Designing an antibody Fv against a DUF1488 domain-containing protein

The starting design is an antibody Fv whose heavy chain (HC) and light chain (LC) sit across helices and neighbouring loops of the target, a DUF1488 domain-containing protein.

Target: MAWGYAGDRASAGTVETGSCRVNQGILFSDLEYCDPDSGAVVFTALADGFQIHCAISLAVMQQRFAATTPEQALALFREHRWDLEEEFEQRIRNQDFNEQGWVYLSSPDK

Starting design: VH: EVQLVQSGAEVKKPGASVKVSCKASGYTNEFAVTYWVRQAPGQGLEWIGEIHTYLGTTNFNEKFKSRATLTVDTSTSTAYLELSSLRSEDTAVYYCARRDFDDYWGQGTLVTVSS VL: DIQMTQSPSSLSASVGDRVTITCKASQNIYRYLAWFQQKPGKAPKGLIYSASTLQSGVPSRFSGSGSGTDFTLTISSLQPEDFATYYCQQLYSDPWTFGQGTKVEIK

Structure prediction before any mutation:
């Protein structure tokens, strides 16, 4: 089993221990949405066979990109997708998970 | 056009609390986030925290988290910052701000903490 | 916390000069940087977000550039009303830290 990209994925380790030898890519779905309760942009990644939940708060989208509504924040996420996914790939690799296992920027008071 | 008007200057003794108000007028965005920044005399800007106007959820700079409280009264369109256990280094101008359709800042509230 | 270091701390320039202010982040903040202007006794005013996007109503003589750790605010032809202190702010990770400021004085 390889967690990886095209090419030489044969050197991947195992999935049961989070081995450094496993070379799996991080892939983001195209199924992002705005959470109706919080206004956050919610999206998912697949890393080493596991689904990782990601979110960007409306506050961050407002301060970074001048978003005014959840719908606009979602549109701005799509506009800046490559940069945001690159950022979140790094946050996943840094293991910036909250208590519920999400990569959430910025989790309200936790 | 949004206008943010803050409460007047305060003089406090060490150990006291202060509560600064920030009233929004004009068109208000129900999704607005009000954030708070302070500036000590002759110094730069420091982010304190933010509050989601509709949900009341907050996010704080850890430096202030144990002493700061952010609240919103939606009926009066007023946000509040309360800072407790004041020290002389809390002397600053306190600003509220919103990023709605534009960048809006209150006029600032000078809080002076002295013996 | 991400440290934001501005250079220079202050400068003096003449009307019409090109003014460049730099801001350096202690780690990669991608393009998540804003610039603010503050005149004495006044609240800050947003100039630029996302490193290079001008706020509505900001004169085109202001521009921003950079990504990663090194960022620049440029005023292409300094005007008398540009006398102010300028701050950068990172919006990569909370706390959303500011640079220490750059005071621009008009000769």
């Amino acid at each position: 089993m390889a967690w990886g990209y095209a090419g030489d994925r044969a050197s991947a380790g195992t999935v049961e221990t989070g081995s450094c030898r496993v070379n799996q890519g991080i892939l983001f779905s195209d199924l992002e949405y705005c959470d109706p309760d919080s206004g956050a942009v919610v999206f998912t990644a697949l890393a080493d066979g596991f689904q990782i939940h990601c979110a960007i708060s409306l506050a961050v989208m407002q301060q970074r990109f001048a978003a005014t509504t959840p719908e606009q924040a979602l549109a701005l996420f799509r506009e800046h997708r490559w940069d945001l996914e690159e950022e979140f790939e790094q946050r996943i690799r840094n293991q910036d998970f909250n208590e519920q296992g999400w990569v959430y920027l910025s989790s309200p008071d936790k | 056009e949004v206008q943010l008007v803050q409460s007047g200057a305060e003089v406090k003794k060490p150990g006291a609390s202060v509560k600064v108000s920030c009233k929004a007028s004009g068109y208000t965005n129900e999704f607005a986030v009000t954030y708070w920044v302070r500036q000590a005399p002759g110094q730069g800007l420091e982010w304190i925290g933010e509050i989601h106007t509709y949900l009341g959820t907050t996010n704080f700079n850890e430096k202030f988290k144990s002493r700061a409280t952010l609240t919103v009264d939606t009926s009066t369109s007023t946000a509040y910052l309360e800072l407790s256990s004041l020290r002389s280094e809390d002397t600053a101008v306190y600003y509220c701000a919103r990023r709605d359709f534009d960048d809006y800042w209150g006029q600032g509230t000078l809080v002076t903490v002295s013996s | 916390d991400i440290q934001m270091t501005q250079s220079p701390s202050s400068l003096s320039a003449s009307v019409g000069d090109r003014v460049t202010i730099t801001c350096k982040a202690s780690q990669n903040i991608y393009r998540y940087l804003a610039w603010f202007q503050q005149k004495p006794g006044k609240a800050p005013k947003g100039l630029i977000y996302s490193a290079s996007t001008l706020q509505s109503g900001v004169p085109s003589r202001f521009s921003g550039s950079g990504s990663g750790t090194d960022f620049t605010l440029t005023i292409s032809s300094l005007q008398p009303e540009d006398f102010a202190t300028y701050y950068c702010q990172q919006l990569y990770s909370d706390p959303w830290t500011f640079g220490q400021g750059t005071k621009v004085e008009i000769k």

Binder residues carry HC or LC, and all others belong to the target. Numbering runs sequentially along each chain rather than by an antibody scheme. All structures and binding effects here are computed predictions, not laboratory measurements.

The HC lies along the stretch from Leu58 to Pro70 and reaches Pro108 and Asp109 with CDR-H2. The LC gathers around Arg64 and Phe65 and meets the helix bearing Glu86, Glu87 and Arg91. Each new design is made from, and compared with, the best so far, called the incumbent.

How does methionine in place of LC Tyr49 alter recognition of the target?

Result: Predicted recognition is about the same, and the incumbent stays. This framework tyrosine rests against Phe65 and Ala66, while methionine keeps only Phe65. LC Tyr32 gains a hydrogen bond to the Asp83 backbone. The ring at LC 49 seems dispensable.

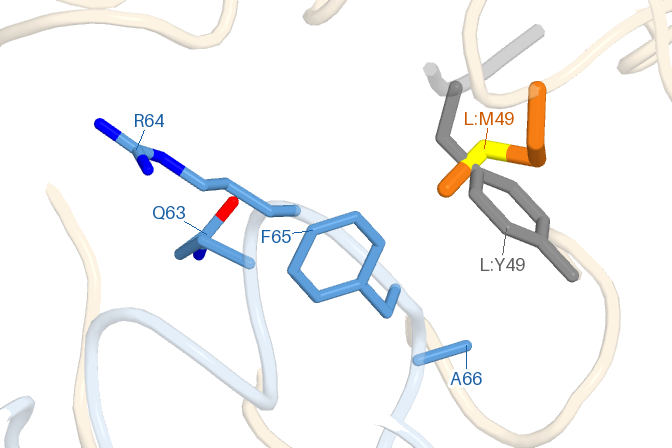
Methionine (orange) in place of LC Tyr49 (gray), with target residues including Phe65 and Ala66 in blue. In every panel, a dashed line is a polar contact in that particular model; the text goes by what most predictions agree on, which may be fewer bonds.

Does a design with leucine in place of LC Trp96 retain, exceed or fall short of the incumbent's binding?

Result: It is predicted to fall far short and is dropped. The CDR-L3 tryptophan leans on Val60, whereas leucine finds no lasting contact and the antibody docks differently. The smaller side chain probably cannot fill the space that the indole occupies.

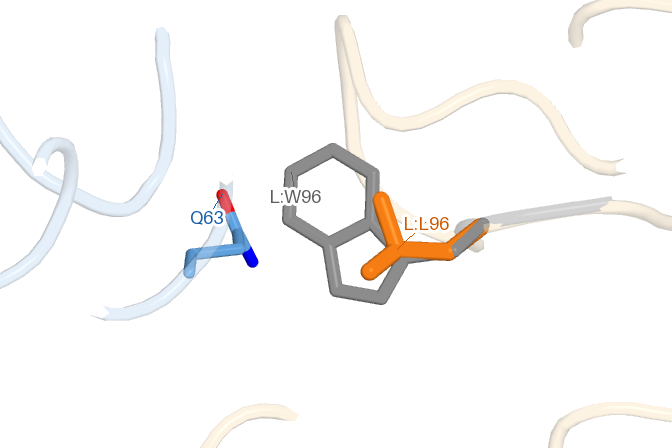
Leucine in place of LC Trp96, with the designs superimposed near Gln63.

Would lysine in place of LC Tyr30 leave the target bound more firmly?

Result: No, about as firmly in the model, so tyrosine stays. Its ring, in CDR-L1, lies against Glu86 and Glu87. Lysine still touches Glu87 and forms a salt bridge with Glu86, and HC Arg99 gains a hydrogen bond to the Gln62 backbone. However, LC Tyr32 loses its hold on Glu87, so gains and losses may cancel.

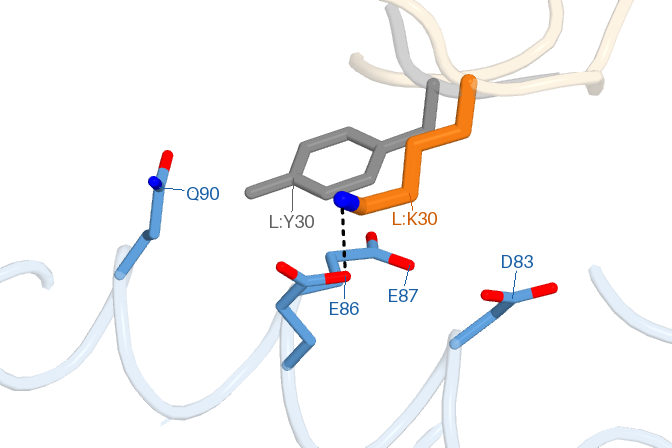
Lysine in place of LC Tyr30, beside Glu86 and Glu87.

How does a design with histidine in place of LC Tyr32 bind compared with the incumbent?

Result: It is predicted to bind more weakly and is set aside. The CDR-L1 tyrosine nestles among Arg64, Phe65, Leu84 and Glu87, hydrogen bonding to the last. Histidine hydrogen bonds to Arg64 and Glu87 but packs against Arg64 alone, and LC Ser93 loses its bond to Arg91. New bonds elsewhere to Gln62 and Gln63 apparently cannot make up for the larger ring's coverage.

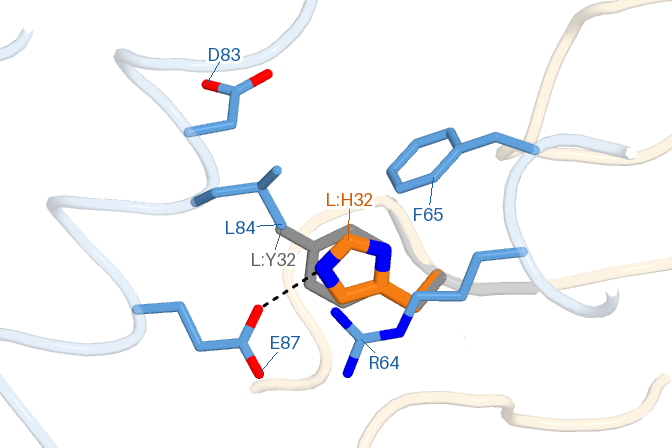
Histidine in place of LC Tyr32, among Arg64, Phe65, Leu84 and Glu87.

Histidine in place of HC Asn59: keep or toss?

Result: Keep; predicted binding improves, making this the incumbent. The CDR-H2 asparagine only grazes Ser106, Ser107 and Asp109. Histidine settles against Ser106 and hydrogen bonds to the Ser107 backbone. This closer fit to the loop seems to outweigh the lost bond between LC Asp94 and Ser106.

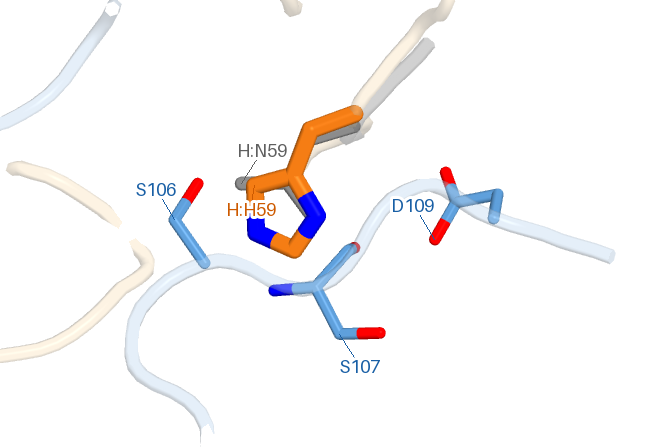
Histidine in place of HC Asn59, beside Ser106, Ser107 and Asp109.

How is recognition altered by glycine in place of HC Val33 and leucines in place of LC Arg31 and LC Tyr32?

Result: Predicted recognition worsens greatly, and the incumbent stands. HC Val33 touches Ala59 and Gln62, LC Tyr32 holds Arg64, Phe65 and Glu87, and LC Arg31 has no regular partner. The mutant cannot be placed reliably, so its contacts are unknown. Losing two packing side chains is a plausible cause, though no mutation can be singled out.

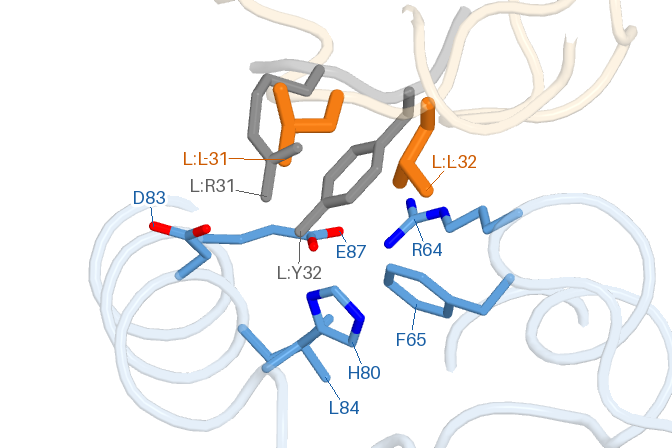
Leucines in place of LC Arg31 and LC Tyr32, overlaid on the incumbent's pose near Arg64, Asp83 and Glu87.

Does arginine in place of HC Asn29 give binding that matches, exceeds or falls short of the incumbent's?

Result: Computed binding falls far short, so asparagine stays. Both residues hydrogen bond from CDR-H1 to the Thr68 backbone, and the only loss is the contact between HC Leu55 and Ser38. The contacts do not explain so large a drop.

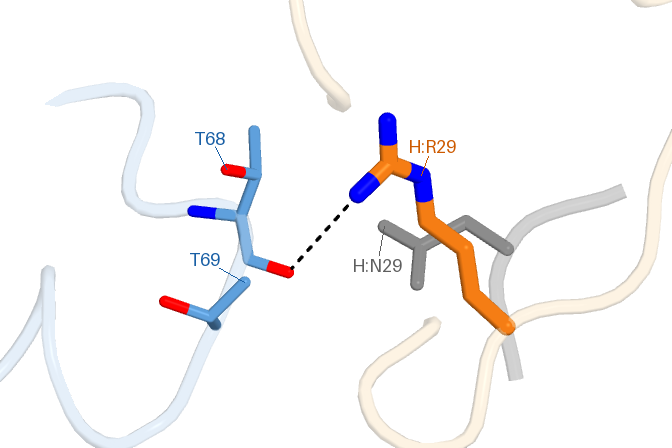
Arginine in place of HC Asn29, beside Thr68 and Thr69.

Is the target held more firmly with lysine in place of LC Arg31, aspartate in place of LC Tyr92 and leucine in place of LC Asp94?

Result: No, far less firmly by prediction, and none is kept. Aspartate preserves the tyrosine's backbone hydrogen bonds to Arg64 and Arg91, but loses its packing against Glu87 and Arg91 and brings negative charge near Glu87. LC Lys31 and LC Leu94 merely brush the target, replacing residues with no stable contact. HC Tyr35 gains Gln63, while LC Ser93 loses Arg91 and HC Lys65 loses Asp109. Repulsion and the missing ring are likely contributors, though neither is isolated.

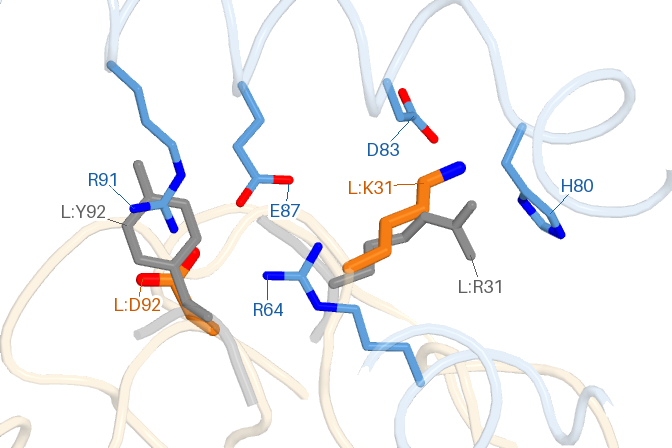
Aspartate in place of LC Tyr92 and lysine in place of LC Arg31, near Asp83, Glu87 and Arg91.

How does binding compare with isoleucine in place of HC Thr34, asparagine in place of HC His59 and tyrosine in place of LC Leu91?

Result: Modelled binding is much weaker, and the incumbent remains. LC Leu91 sits against Gln63 and Arg64, but tyrosine meets Asp30 instead, in a different binding arrangement. HC Asn59 gives up the histidine's loop contacts, and neither residue at HC 34 engages the target. Tyrosine may be too bulky for the original site, although the other mutations could contribute.

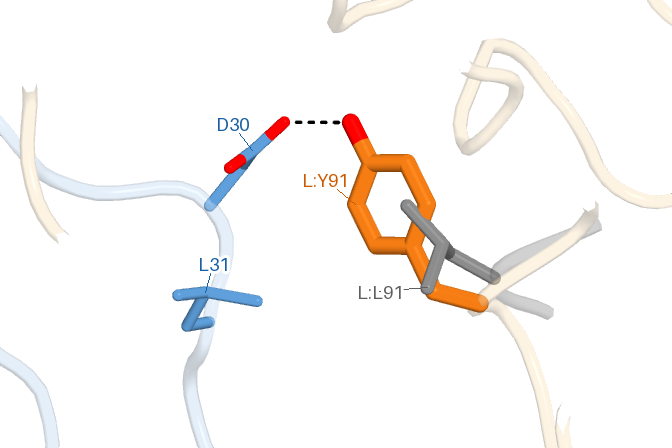
Tyrosine in place of LC Leu91, with the designs superimposed near Asp30 and Leu31.

Isoleucine in place of HC Phe31, leucine in place of HC Tyr35 and asparagine in place of HC His59: keep or toss?

Result: Keep; predicted binding improves, and all three enter the incumbent. HC Phe31 touches Leu58, Thr69 and Pro70. Isoleucine fits among Leu58, Gln62, Ala67, Thr68 and Thr69, with its backbone bonded to Gln62, and both it and HC Glu30 form main-chain hydrogen bonds with Thr68. HC Leu35 presses on Gln63, which tyrosine only skims, and the restored HC Asn59 bonds to Ser106. HC Val33 loses Gln62 and HC Leu55 loses Ser38. Smaller side chains may let CDR-H1 lie closer, but the credit belongs to the set.

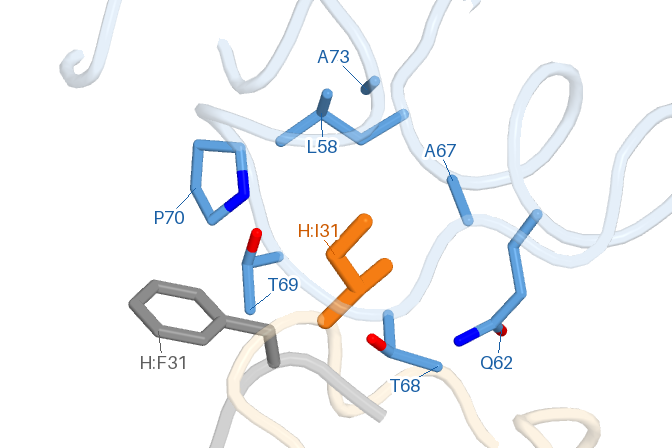
Isoleucine in place of HC Phe31, among Leu58, Gln62, Thr68 and Pro70.

How do threonine in place of HC Leu55 and tyrosine in place of HC Arg99 alter recognition?

Result: Recognition is predicted to worsen sharply, so both are discarded. Threonine trades leucine's contact with Asp37 for glancing ones with Pro36 and Gly39. In CDR-H3, tyrosine keeps the backbone bond to Gln62 but moves its packing from Gln62 to Gln63. The antibody shifts and HC Lys65 loses Asp109, suggesting that one or both mutations disturb the wider fit.

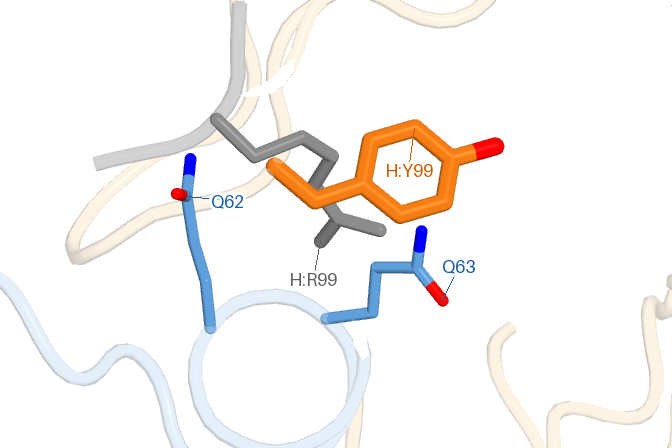
Tyrosine in place of HC Arg99, beside Gln62 and Gln63.

With arginine in place of HC Glu30 and histidine in place of LC Tyr32, does the design retain, exceed or fall short of the incumbent's binding?

Result: It falls far short in the prediction and is dropped. HC Glu30 contacts Thr68 and Thr69 but lies near the like-charged Glu71, so arginine might look attractive. Yet no dependable complex emerges. Histidine at LC 32 is unfavourable alone in the starting design and may again sacrifice packing, leaving arginine's part uncertain.

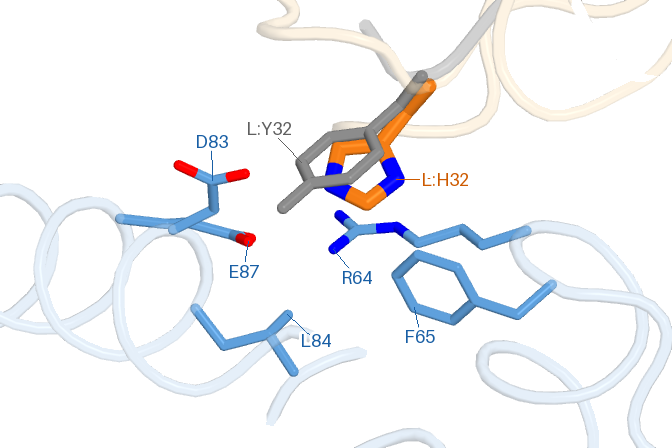
Histidine in place of LC Tyr32, overlaid on the incumbent's pose near Arg64, Phe65 and Glu87.

Would glutamine in place of HC Val33, aspartate in place of LC Leu91 and tyrosine in place of LC Trp96 hold the target more firmly?

Result: No, the expected hold is far weaker, and the incumbent stays. In the incumbent, HC Val33 covers Ala59, LC Leu91 covers Gln63, and LC Trp96 covers Val60 and Ser106. The mutant's position is too uncertain to assign contacts. More polar side chains probably suit these packing sites poorly, since burying them means stripping away water.

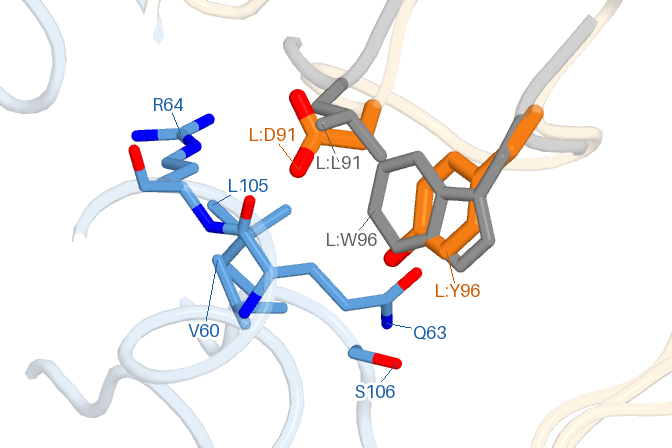
Aspartate in place of LC Leu91 and tyrosine in place of LC Trp96, overlaid on the incumbent's pose near Val60, Gln63 and Arg64.

How does the design bind with phenylalanine in place of HC Ile31, leucine in place of HC Val33 and arginine in place of LC Ser93?

Result: It is predicted to bind more weakly and is not kept. With phenylalanine back, both main-chain bonds to Thr68 disappear. Arginine replaces serine's hydrogen bond to Arg91 with a likely repulsion. HC Leu33 reaches beyond Ala59 to Gln62 and Gln63, and HC His52 and HC Leu55 gain contacts, apparently without compensating.

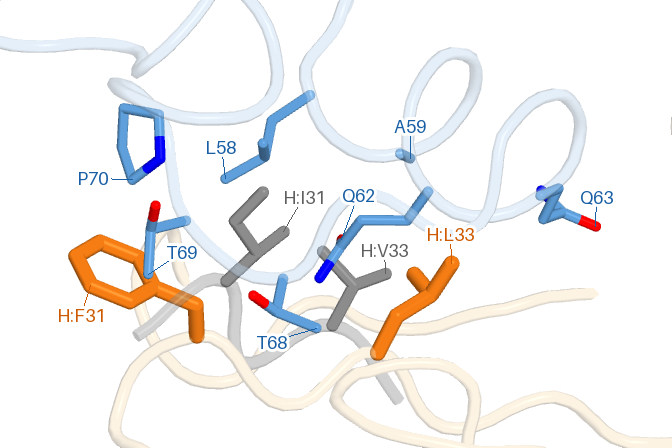
Phenylalanine in place of HC Ile31 and leucine in place of HC Val33, near Ala59, Gln62 and Thr68.

Phenylalanine in place of LC Tyr30 and methionine in place of LC Tyr49: keep or toss?

Result: Keep; computed binding improves, giving a new incumbent. Phenylalanine retains Glu86 and Glu87 and adds Gln90, while methionine covers Phe65 and Ala66 as tyrosine does. HC Tyr27 now bonds to Gln62 and HC Asp100 meets Ala66 and Thr68, although HC Arg99 stops packing against Gln62. Methionine alone is neutral in the starting design, so the gain may reflect phenylalanine, the pairing or the altered HC background.

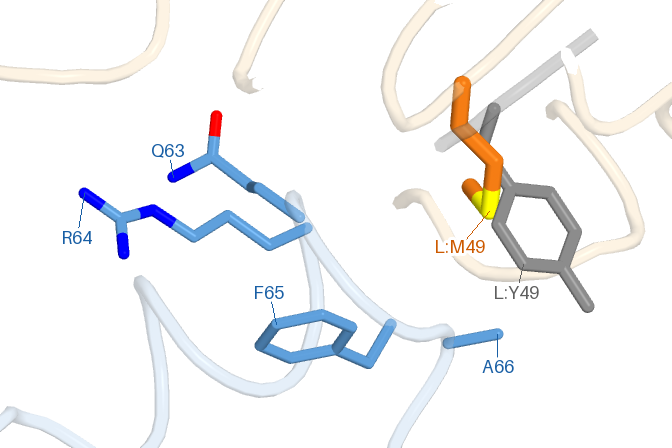
Methionine in place of LC Tyr49, beside Phe65 and Ala66.

How do phenylalanine in place of LC Tyr32 and isoleucine in place of LC Leu91 alter recognition?

Result: Predicted recognition becomes far worse, and the incumbent stands. Phenylalanine keeps the ring's packing but lacks the hydroxyl that bonds to Glu87. Isoleucine keeps the backbone bond to Arg64 but leans on Arg64 instead of Gln63. HC Tyr27 loses Gln62 and HC Asp100 loses Thr68. The missing hydroxyl, the changed branching or both may be responsible.

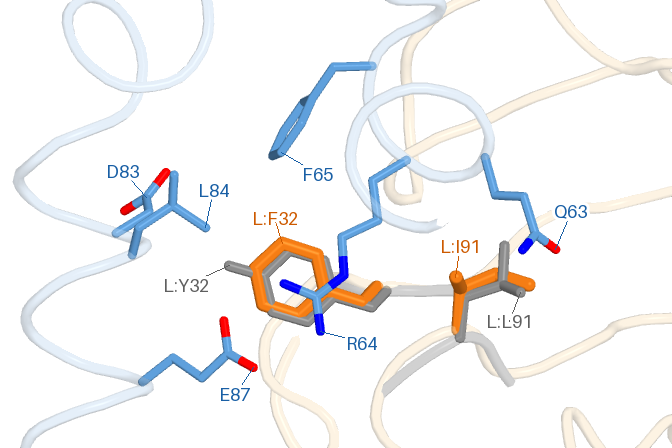
Phenylalanine in place of LC Tyr32 and isoleucine in place of LC Leu91, near Gln63, Arg64 and Glu87.

The best design overall differs from the start by HC Ile31, HC Leu35, LC Phe30 and LC Met49. It is predicted to bind far better, with a confidently modelled interface.

Final design: VH: EVQLVQSGAEVKKPGASVKVSCKASGYTNEIAVTLWVRQAPGQGLEWIGEIHTYLGTTNFNEKFKSRATLTVDTSTSTAYLELSSLRSEDTAVYYCARRDFDDYWGQGTLVTVSS VL: DIQMTQSPSSLSASVGDRVTITCKASQNIFRYLAWFQQKPGKAPKGLIMSASTLQSGVPSRFSGSGSGTDFTLTISSLQPEDFATYYCQQLYSDPWTFGQGTKVEIK

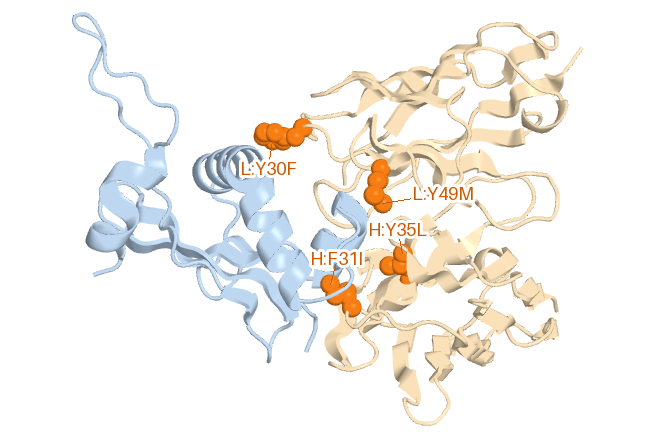
The final complex, with the target pale blue, the binder pale orange and side chains that differ from the start as orange spheres.

On the HC, the predictions favour compact aliphatic side chains along the helix from Leu58 to Gln63. HC Ile31, HC Val33 and HC Leu35 provide these together, with the CDR-H1 backbone paired to Thr68. HC 59 suits a hydrogen-bonding residue near Ser106: histidine helps as a single mutation, although the best design has asparagine.

On the LC, they favour a large aromatic at LC Trp96 over Val60, and LC Tyr32, LC Leu91 and LC Tyr92 around Arg64 and Glu87. LC 30 and LC 49 are more tolerant, with phenylalanine and methionine the preferred pair.

The predictions disfavour shrinking LC Trp96 or LC Tyr32, and arginine at HC 29. Combined mutations also argue, less directly, against placing like charges beside Glu87 or Arg91, making packing sites polar or reshaping LC Leu91.